# Shaping a helical minibinder against MntR

A lone phenylalanine sits among the methionines, small polar residues and charged side chains of a largely helical surface on MntR, a bacterial transcriptional regulator. Facing it is a 70-residue, three-helix minibinder.

Target: MVDHAGREDTSAQDMDEANDSSHWREFSHNHLSHSRAHYLMAIDTLRSELGYARTTDVAEMLEVSRGAASMALAQLKKRGWVAEDPNRFLLLTDEGKQITELVSQNFAILSRFFEQVLGVSKEKSVSDACKMEHLMGLETGRRLLWLTDYLLGESGAAAQARKHMKEFKAGPASGLDLDSI

Starting binder: RRAEARYALFMFRFNIRFIEREAPVNPERARRYFEFGRGTVESFLPDFSPKERALYERLARRKEAALARR

The predicted pose of the binder on its target:
Amino acid sequence: MVDHAGREDTSAQDMDEANDSSHWREFSHNHLSHSRAHYLMAIDTLRSELGYARTTDVAEMLEVSRGAASMALAQLKKRGWVAEDPNRFLLLTDEGKQITELVSQNFAILSRFFEQVLGVSKEKSVSDACKMEHLMGLETGRRLLWLTDYLLGESGAAAQARKHMKEFKAGPASGLDLDSI
Amino acid sequence: RRAEARYALFMFRFNIRFIEREAPVNPERARRYFEFGRGTVESFLPDFSPKERALYERLARRKEAALARR
Repeated sequence: MVDHAGREDTSAQDMDEANDSSHWREFSHNHLSHSRAHYLMAIDTLRSELGYARTTDVAEMLEVSRGAASMALAQLKKRGWVAEDPNRFLLLTDEGKQITELVSQNFAILSRFFEQVLGVSKEKSVSDACKMEHLMGLETGRRLLWLTDYLLGESGAAAQARKHMKEFKAGPASGLDLDSI
Repeated sequence: RRAEARYALFMFRFNIRFIEREAPVNPERARRYFEFGRGTVESFLPDFSPKERALYERLARRKEAALARR
């Protein structure tokens, strides 16, 4: 188990990370989490499907308690990612929209690359893409998209690369898989 | 396997901004990623409840129609 965030208070951890001045800990000042990304995506989806998004609809879609959704949404409003329309329904700010676009793009690119380029099983490709979708920057994702298009294209070099990847042999049996801890 | 199935369906239900942004610029890429996402969800169909399968079928039909209109 990689993280107890669903069962533990993560706000204290975020505050500790905000106090760390080391250069490598500055990378951990990213306030976007897997959970926060999903709240933003739920709002976007609900507004697209229904024309509005209520806290109860978000809680239902994400299968969380209404109280948990209310608390998370309050934090996202304070962060500047969520707002309310004139009828007091949830909507995304411009920054919130950009985050949902990034996460959607990252999942699509990673899941396809893992499966169709690297040959990872579909189940593992979805699992690994899920874990990584909120961590990849825009430029990295766009370059990976271009590489994926090339490697799955018709050039002789791409065909040889795909043939070589199909010859993959698993490495040492002692590797630790994060899904198993 | 159940967790991956639910996540694939969530991402398919989730309004896929990437596909929508790519469609006007690179419609072939948009269709490839739509078909890839659909195939991923379909690979998990045995893991879905009847309600989840019904949701998938509605979403797939609706999104295919939207892509055909461009």

All structures and outcomes here are computed, and none has been checked at the bench. Each step is compared with the working design, the best so far. Binder residues are spelled out, while three-letter names such as Phe107 denote the target's.

## Step 1: phenylalanine 10 to isoleucine, arginine 13 to histidine, glycine 39 to serine, leucine 55 to phenylalanine

In helix 1, phenylalanine 10 contacts His38, Met41, Met61 and Leu62, and arginine 13 pairs with Glu49. Positions 39 and 55 make little contact. Predicted affinity increases, and all four substitutions stay. Isoleucine keeps both methionines, histidine hydrogen-bonds to Asp44, and the new phenylalanine covers Thr45 and Glu49, perhaps bringing helix 3 into play.

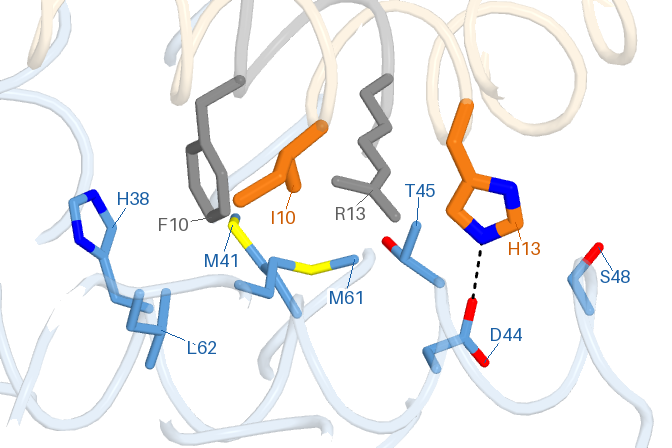
Phenylalanine 10 to isoleucine and arginine 13 to histidine near Met41 and Asp44, with old side chains gray, new ones orange and target residues blue. Here and below, any dashes link polar atoms that lie close in one sampled model; only those that persist from model to model count as bonds in the text.

## Step 2: alanine 3 to arginine, lysine 51 to arginine

Neither residue has a lasting contact. Predicted affinity is essentially unchanged, so neither substitution is kept. The arginines form salt bridges with Glu63 and Glu49, respectively, but water may compete for such pairs.

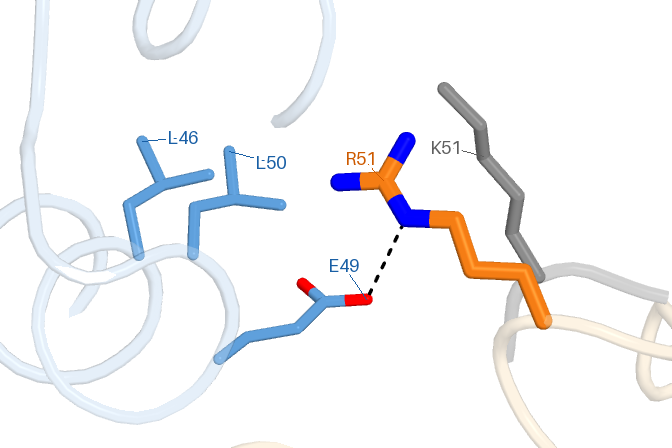
Lysine 51 to arginine near Glu49 and Leu50, with the old binder superimposed on the new pose.

## Step 3: arginine 29 to serine, phenylalanine 36 to histidine

In helix 2, arginine 29 pairs with Asp149 but lies near Arg142. Phenylalanine 36 rests against Ser111, Arg112, Glu115 and Gln116. The pair increases predicted affinity and is retained. Serine hydrogen-bonds to Asp149 and histidine to Glu115, plausibly easing repulsion and better matching a polar patch.

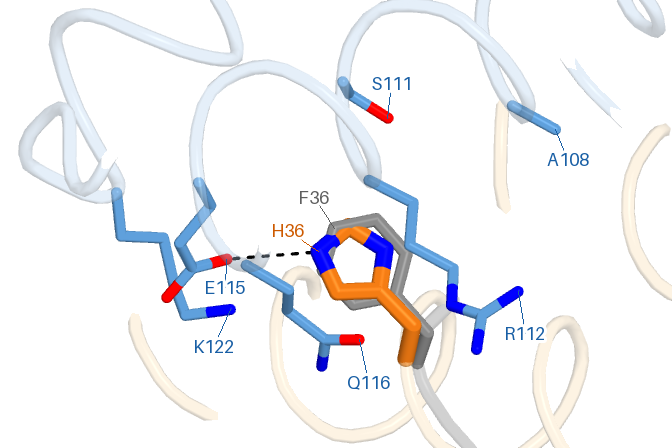
Phenylalanine 36 to histidine beside Arg112 and Glu115.

## Step 4: arginine 17 to lysine, arginine 32 to alanine

Arginine 17 pairs with Asp44, while arginine 32 bonds to the Leu152 backbone beside like-charged Arg112. Predicted affinity holds level, and the working design stands. Lysine preserves the salt bridge, and alanine sheds both a bond and a repulsion, which may cancel.

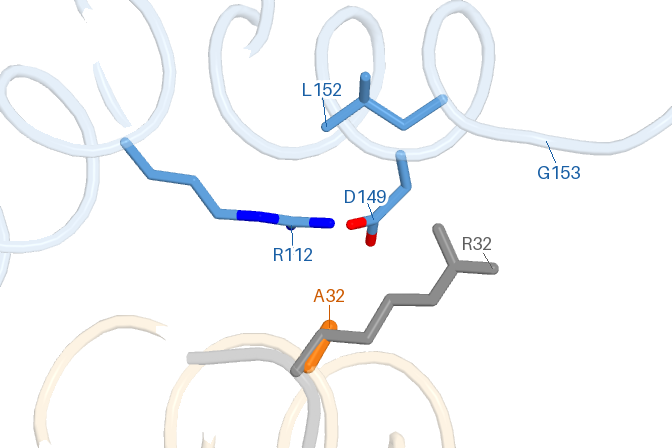
Arginine 32 to alanine near Arg112 and Leu152.

## Step 5: phenylalanine 14 to tyrosine, serine 29 to valine, arginine 32 to leucine

Phenylalanine 14 lies against Met41, Asp44, Thr100 and Ser104, while positions 29 and 32 bond to Asp149 and Leu152. Predicted affinity decreases sharply, and the variant is dropped. Tyrosine gains hydrogen bonds to Met41's backbone and Asp44, but both helix 2 bonds vanish, as do histidine 13's to Asp44 and threonine 40's to Lys122. These scattered losses may outweigh the gain.

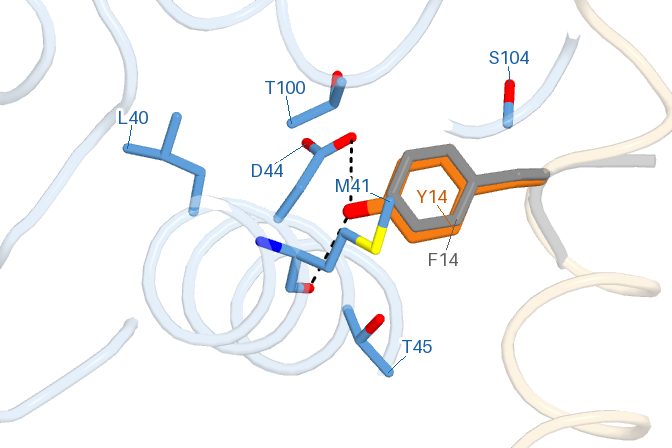
Phenylalanine 14 to tyrosine among Met41, Asp44 and Thr100.

## Step 6: tyrosine 7 to methionine, methionine 11 to tyrosine, phenylalanine 14 to glutamate, phenylalanine 48 to leucine

Tyrosine 7 bonds to Glu133, methionine 11 touches Met41, Ser104 and Phe107, and phenylalanine 14 sits by Asp44. Loop position 48 makes no contact. Together they increase predicted affinity and enter the working design. Tyrosine, now a turn further along, packs against Phe107 and bonds to His38 and Glu133. Glutamate bonds to Thr45 and Thr100, and this network probably offsets its proximity to Asp44.

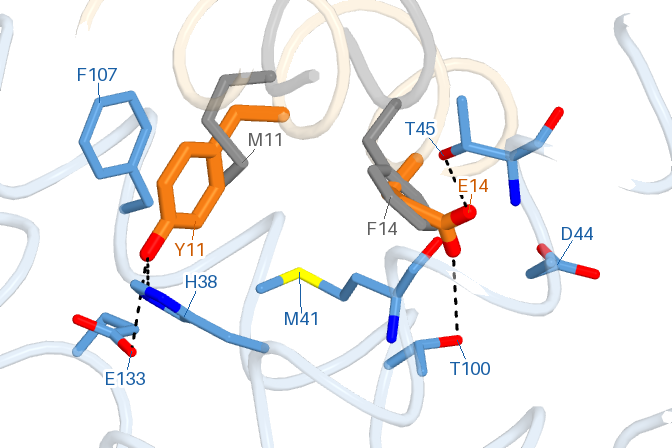
Phenylalanine 14 to glutamate and methionine 11 to tyrosine near Thr45, Phe107 and Glu133.

## Step 7: methionine 7 to phenylalanine, tyrosine 11 to phenylalanine, glutamate 14 to leucine, phenylalanine 18 to tryptophan

Methionine 7 touches His38, positions 11 and 14 hold those hydrogen bonds, and phenylalanine 18 contacts Gln105, Ala108 and Leu145. Predicted affinity decreases, so the set is discarded. Much of the packing survives, but the side-chain bonds at 11 and 14 do not, suggesting that hydrophobic bulk cannot replace them.

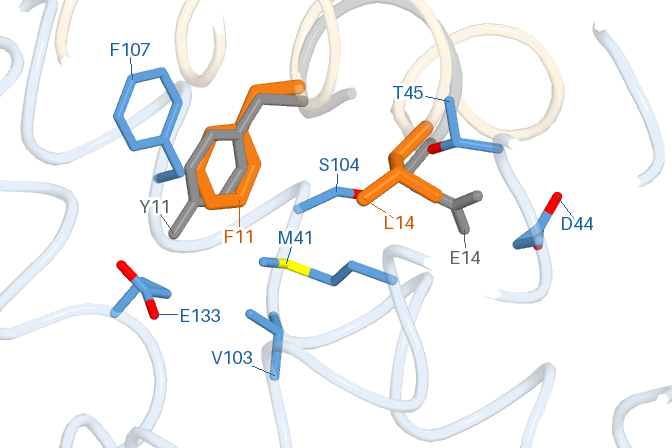
Tyrosine 11 to phenylalanine and glutamate 14 to leucine near Thr45 and Glu133.

## Step 8: arginine 6 to histidine, tyrosine 33 to phenylalanine, serine 39 to alanine

Arginine 6 bonds to the Glu60 backbone and serine 39 to Lys122, while tyrosine 33 spans Ala108, Ile109, Arg112 and Leu145. A large decrease in predicted affinity rules these out. Both bonds disappear and phenylalanine keeps only Ala108, so several supports probably weaken at once.

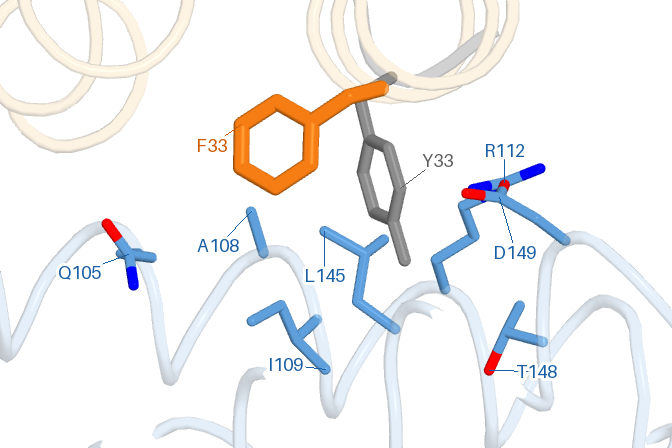
Tyrosine 33 to phenylalanine near Ala108, Ile109 and Leu145.

## Step 9: arginine 32 to alanine, threonine 40 to isoleucine, lysine 51 to arginine

Arginine 32 adjoins Arg112, threonine 40 bonds to Lys122, and lysine 51 grazes Glu49. Predicted affinity increases, and all three carry forward. Isoleucine reaches hydrophobic Phe107 and Val126. It is the likeliest contributor, since the other two appeared in neutral steps, though it is never tried alone.

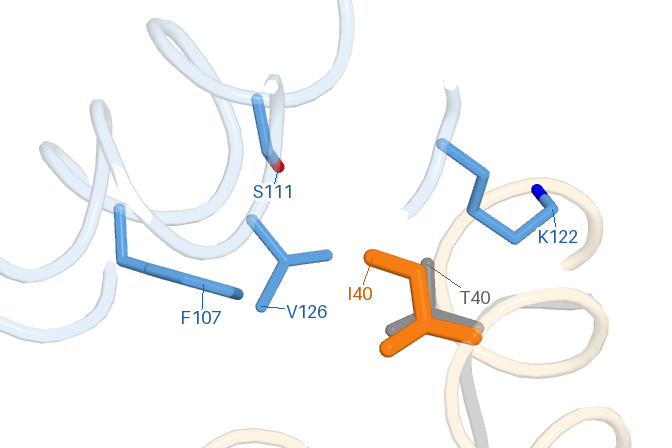
Threonine 40 to isoleucine near Phe107, Lys122 and Val126.

## Step 10: alanine 3 to arginine, glutamate 35 to arginine, glycine 37 to leucine

Only the alanine touches the target, at Glu63. With predicted affinity about the same, nothing is adopted. Arginine 3 bonds to the Leu62 backbone and leucine meets Phe107 and Ala108, but histidine 36 loses Glu115, possibly offsetting those gains.

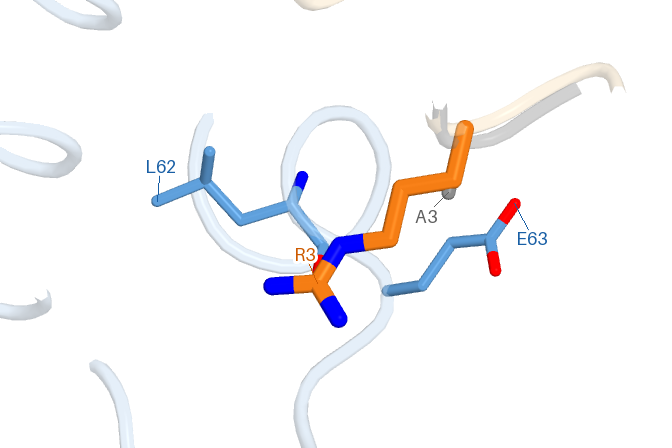
Alanine 3 to arginine beside Leu62 and Glu63.

## Step 11: arginine 17 to glutamine, arginine 21 to serine, arginine 51 to aspartate, phenylalanine 55 to arginine

Arginines 17 and 21 pair with Glu101, arginine 51 skims Glu49, and phenylalanine 55 covers Thr45, Ser48 and Glu49. The combination decreases predicted affinity and is set aside. Both salt bridges go and position 55 retains only Glu49, either of which could matter.

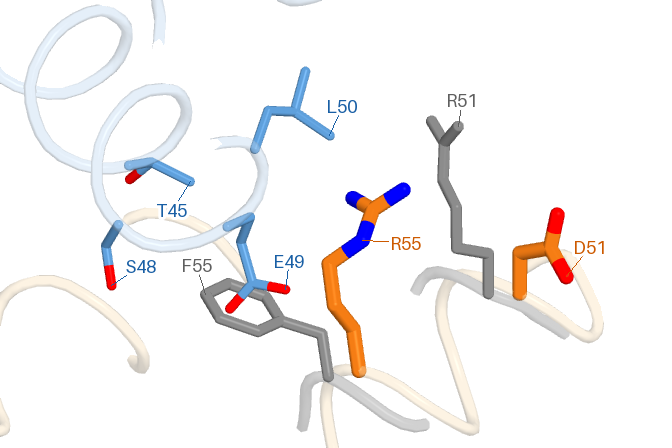
Phenylalanine 55 to arginine and arginine 51 to aspartate near Thr45 and Glu49.

## Step 12: tyrosine 11 to glutamine, histidine 13 to asparagine

The tyrosine bonds to His38 and Glu133, the histidine to Thr45 and Ser48. Predicted affinity decreases steeply, and the pair is rejected. The variant cannot be placed reliably, so its contacts are unknown. Amides may lack the shape and packing surface of the rings.

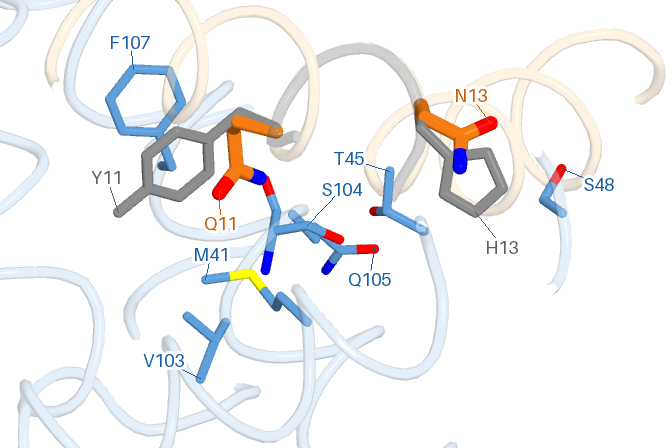
Tyrosine 11 to glutamine and histidine 13 to asparagine near Phe107 and Ser48, with the variant superimposed on the earlier pose.

## Step 13: alanine 3 to isoleucine, asparagine 15 to serine, arginine 21 to glutamate, alanine 32 to glycine

These residues meet Glu63, Ser104, Glu101 and, faintly, Arg112. Predicted affinity barely moves, leaving the working design in place. Isoleucine adds Leu62 while position 21 loses its salt bridge, which may be dispensable when arginine 17 remains.

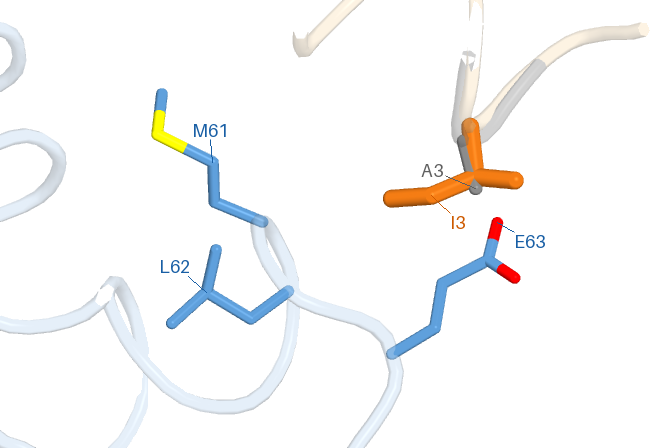
Alanine 3 to isoleucine beside Leu62 and Glu63.

## Step 14: arginine 6 to phenylalanine, histidine 13 to tyrosine, glutamate 14 to lysine

Arginine 6 engages Glu60, Met61 and Glu63, while positions 13 and 14 bond to Thr45 and its neighbors. There is a large decrease in predicted affinity, and none is kept. Lysine pairs with Asp44, but positions 6 and 13 lose their polar bonds and 14 loses Thr45. One favorable charge pair apparently cannot compensate.

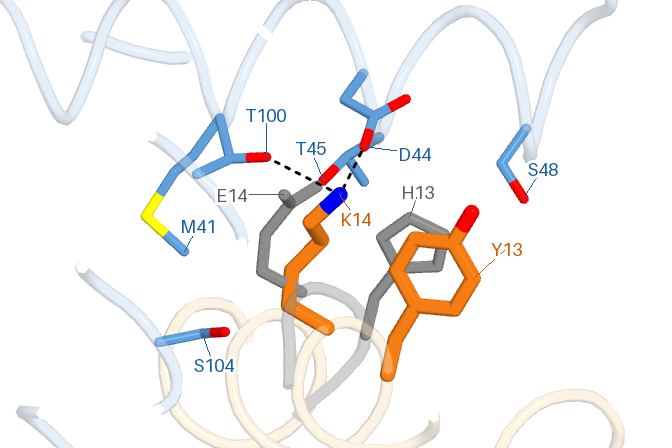
Glutamate 14 to lysine and histidine 13 to tyrosine around Asp44, Thr45 and Ser48.

## Step 15: tyrosine 11 to tryptophan, isoleucine 40 to tryptophan

Both residues pack against Phe107, and the tyrosine also bonds to His38 and Glu133. Predicted affinity decreases, so both revert. The indoles keep the packing, but position 11 loses its hydrogen bonds, again pointing to the hydroxyl.

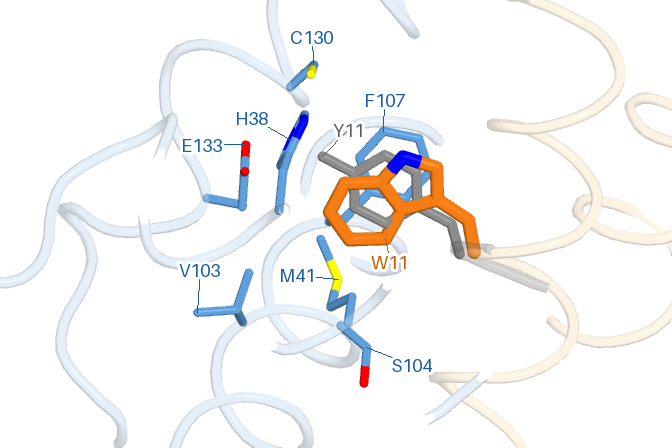
Tyrosine 11 to tryptophan among His38, Phe107 and Glu133.

## Step 16: asparagine 15 to glycine, glutamate 20 to leucine

Asparagine 15 touches Ser104, and glutamate 20 has no partner. This pair decreases predicted affinity and is not retained. The small contact changes explain little, though glycine may destabilize helix 1.

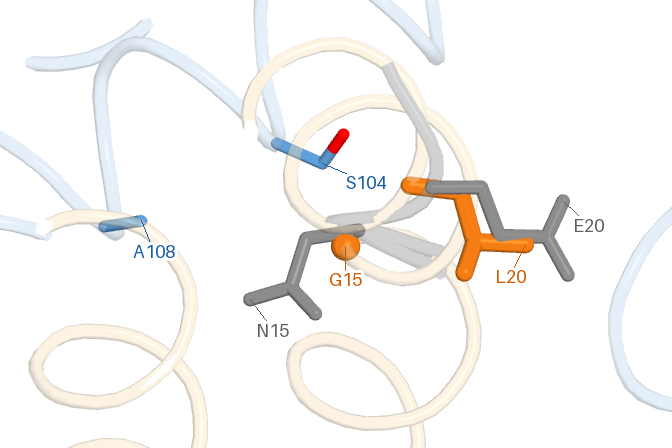
Asparagine 15 to glycine and glutamate 20 to leucine, with Ser104 and Ala108.

## Step 17: tyrosine 11 to glycine, phenylalanine 18 to leucine, arginine 21 to serine, tyrosine 33 to phenylalanine

Tyrosine 11 sits against Phe107, the rings at 18 and 33 share Ala108 and Leu145, and arginine 21 pairs with Glu101. Predicted affinity decreases markedly, and the variant is abandoned. Position 33 keeps its contacts this time, while the other three lose nearly all theirs. The missing rings at 11 and 18 are the likeliest cause.

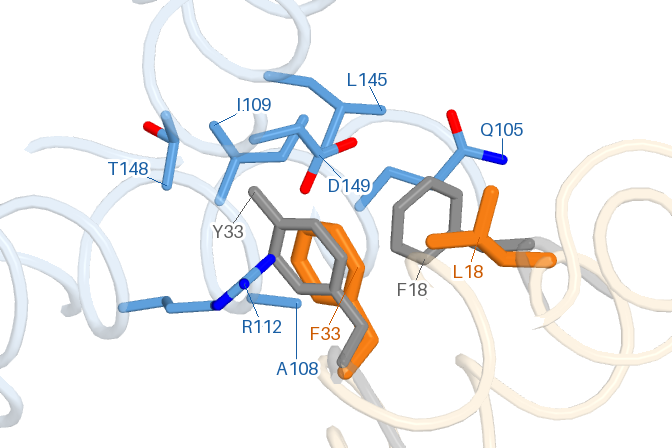
Tyrosine 33 to phenylalanine and phenylalanine 18 to leucine near Ala108 and Leu145.

## What MntR wants from a binder

The best design comes from step 9 and combines the substitutions of steps 1, 3, 6 and 9. Its modelled interface is confident, and its predicted affinity is far above that of the start.

Final binder: RRAEARMALIYFHENIRFIEREAPVNPESARAYFEHGRSIVESFLPDLSPRERAFYERLARRKEAALARR

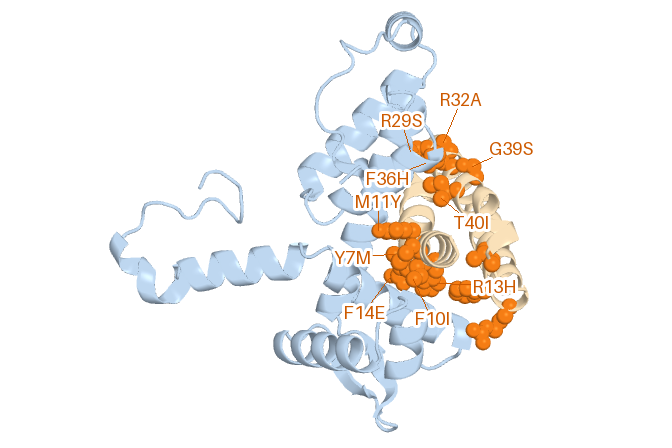
The final complex, with the target pale blue, the binder pale orange and side chains that differ from the start as orange spheres.

Substitutions always came in groups, so individual roles are inferred. The predictions favor a first helix that combines packing with hydrogen bonds: tyrosine 11 against Phe107 with its hydroxyl at His38 and Glu133, histidine 13 at Thr45 and Ser48, and glutamate 14 between Thr45 and Thr100.

Around this center they favor hydrophobic isoleucines at 10 and 40, and aromatic rings at 18, 33 and 55. Polar partners suit the edges: arginine 6 for Glu60 and Glu63, arginine 17 for Glu101, serine 29 for Asp149, histidine 36 for Glu115 and serine 39 for Lys122.

They weigh against replacing tyrosine 11, trading away the hydrogen bonds at 13 and 14, or putting glycine in the middle of helix 1. Extra peripheral salt bridges bring no clear predicted gain.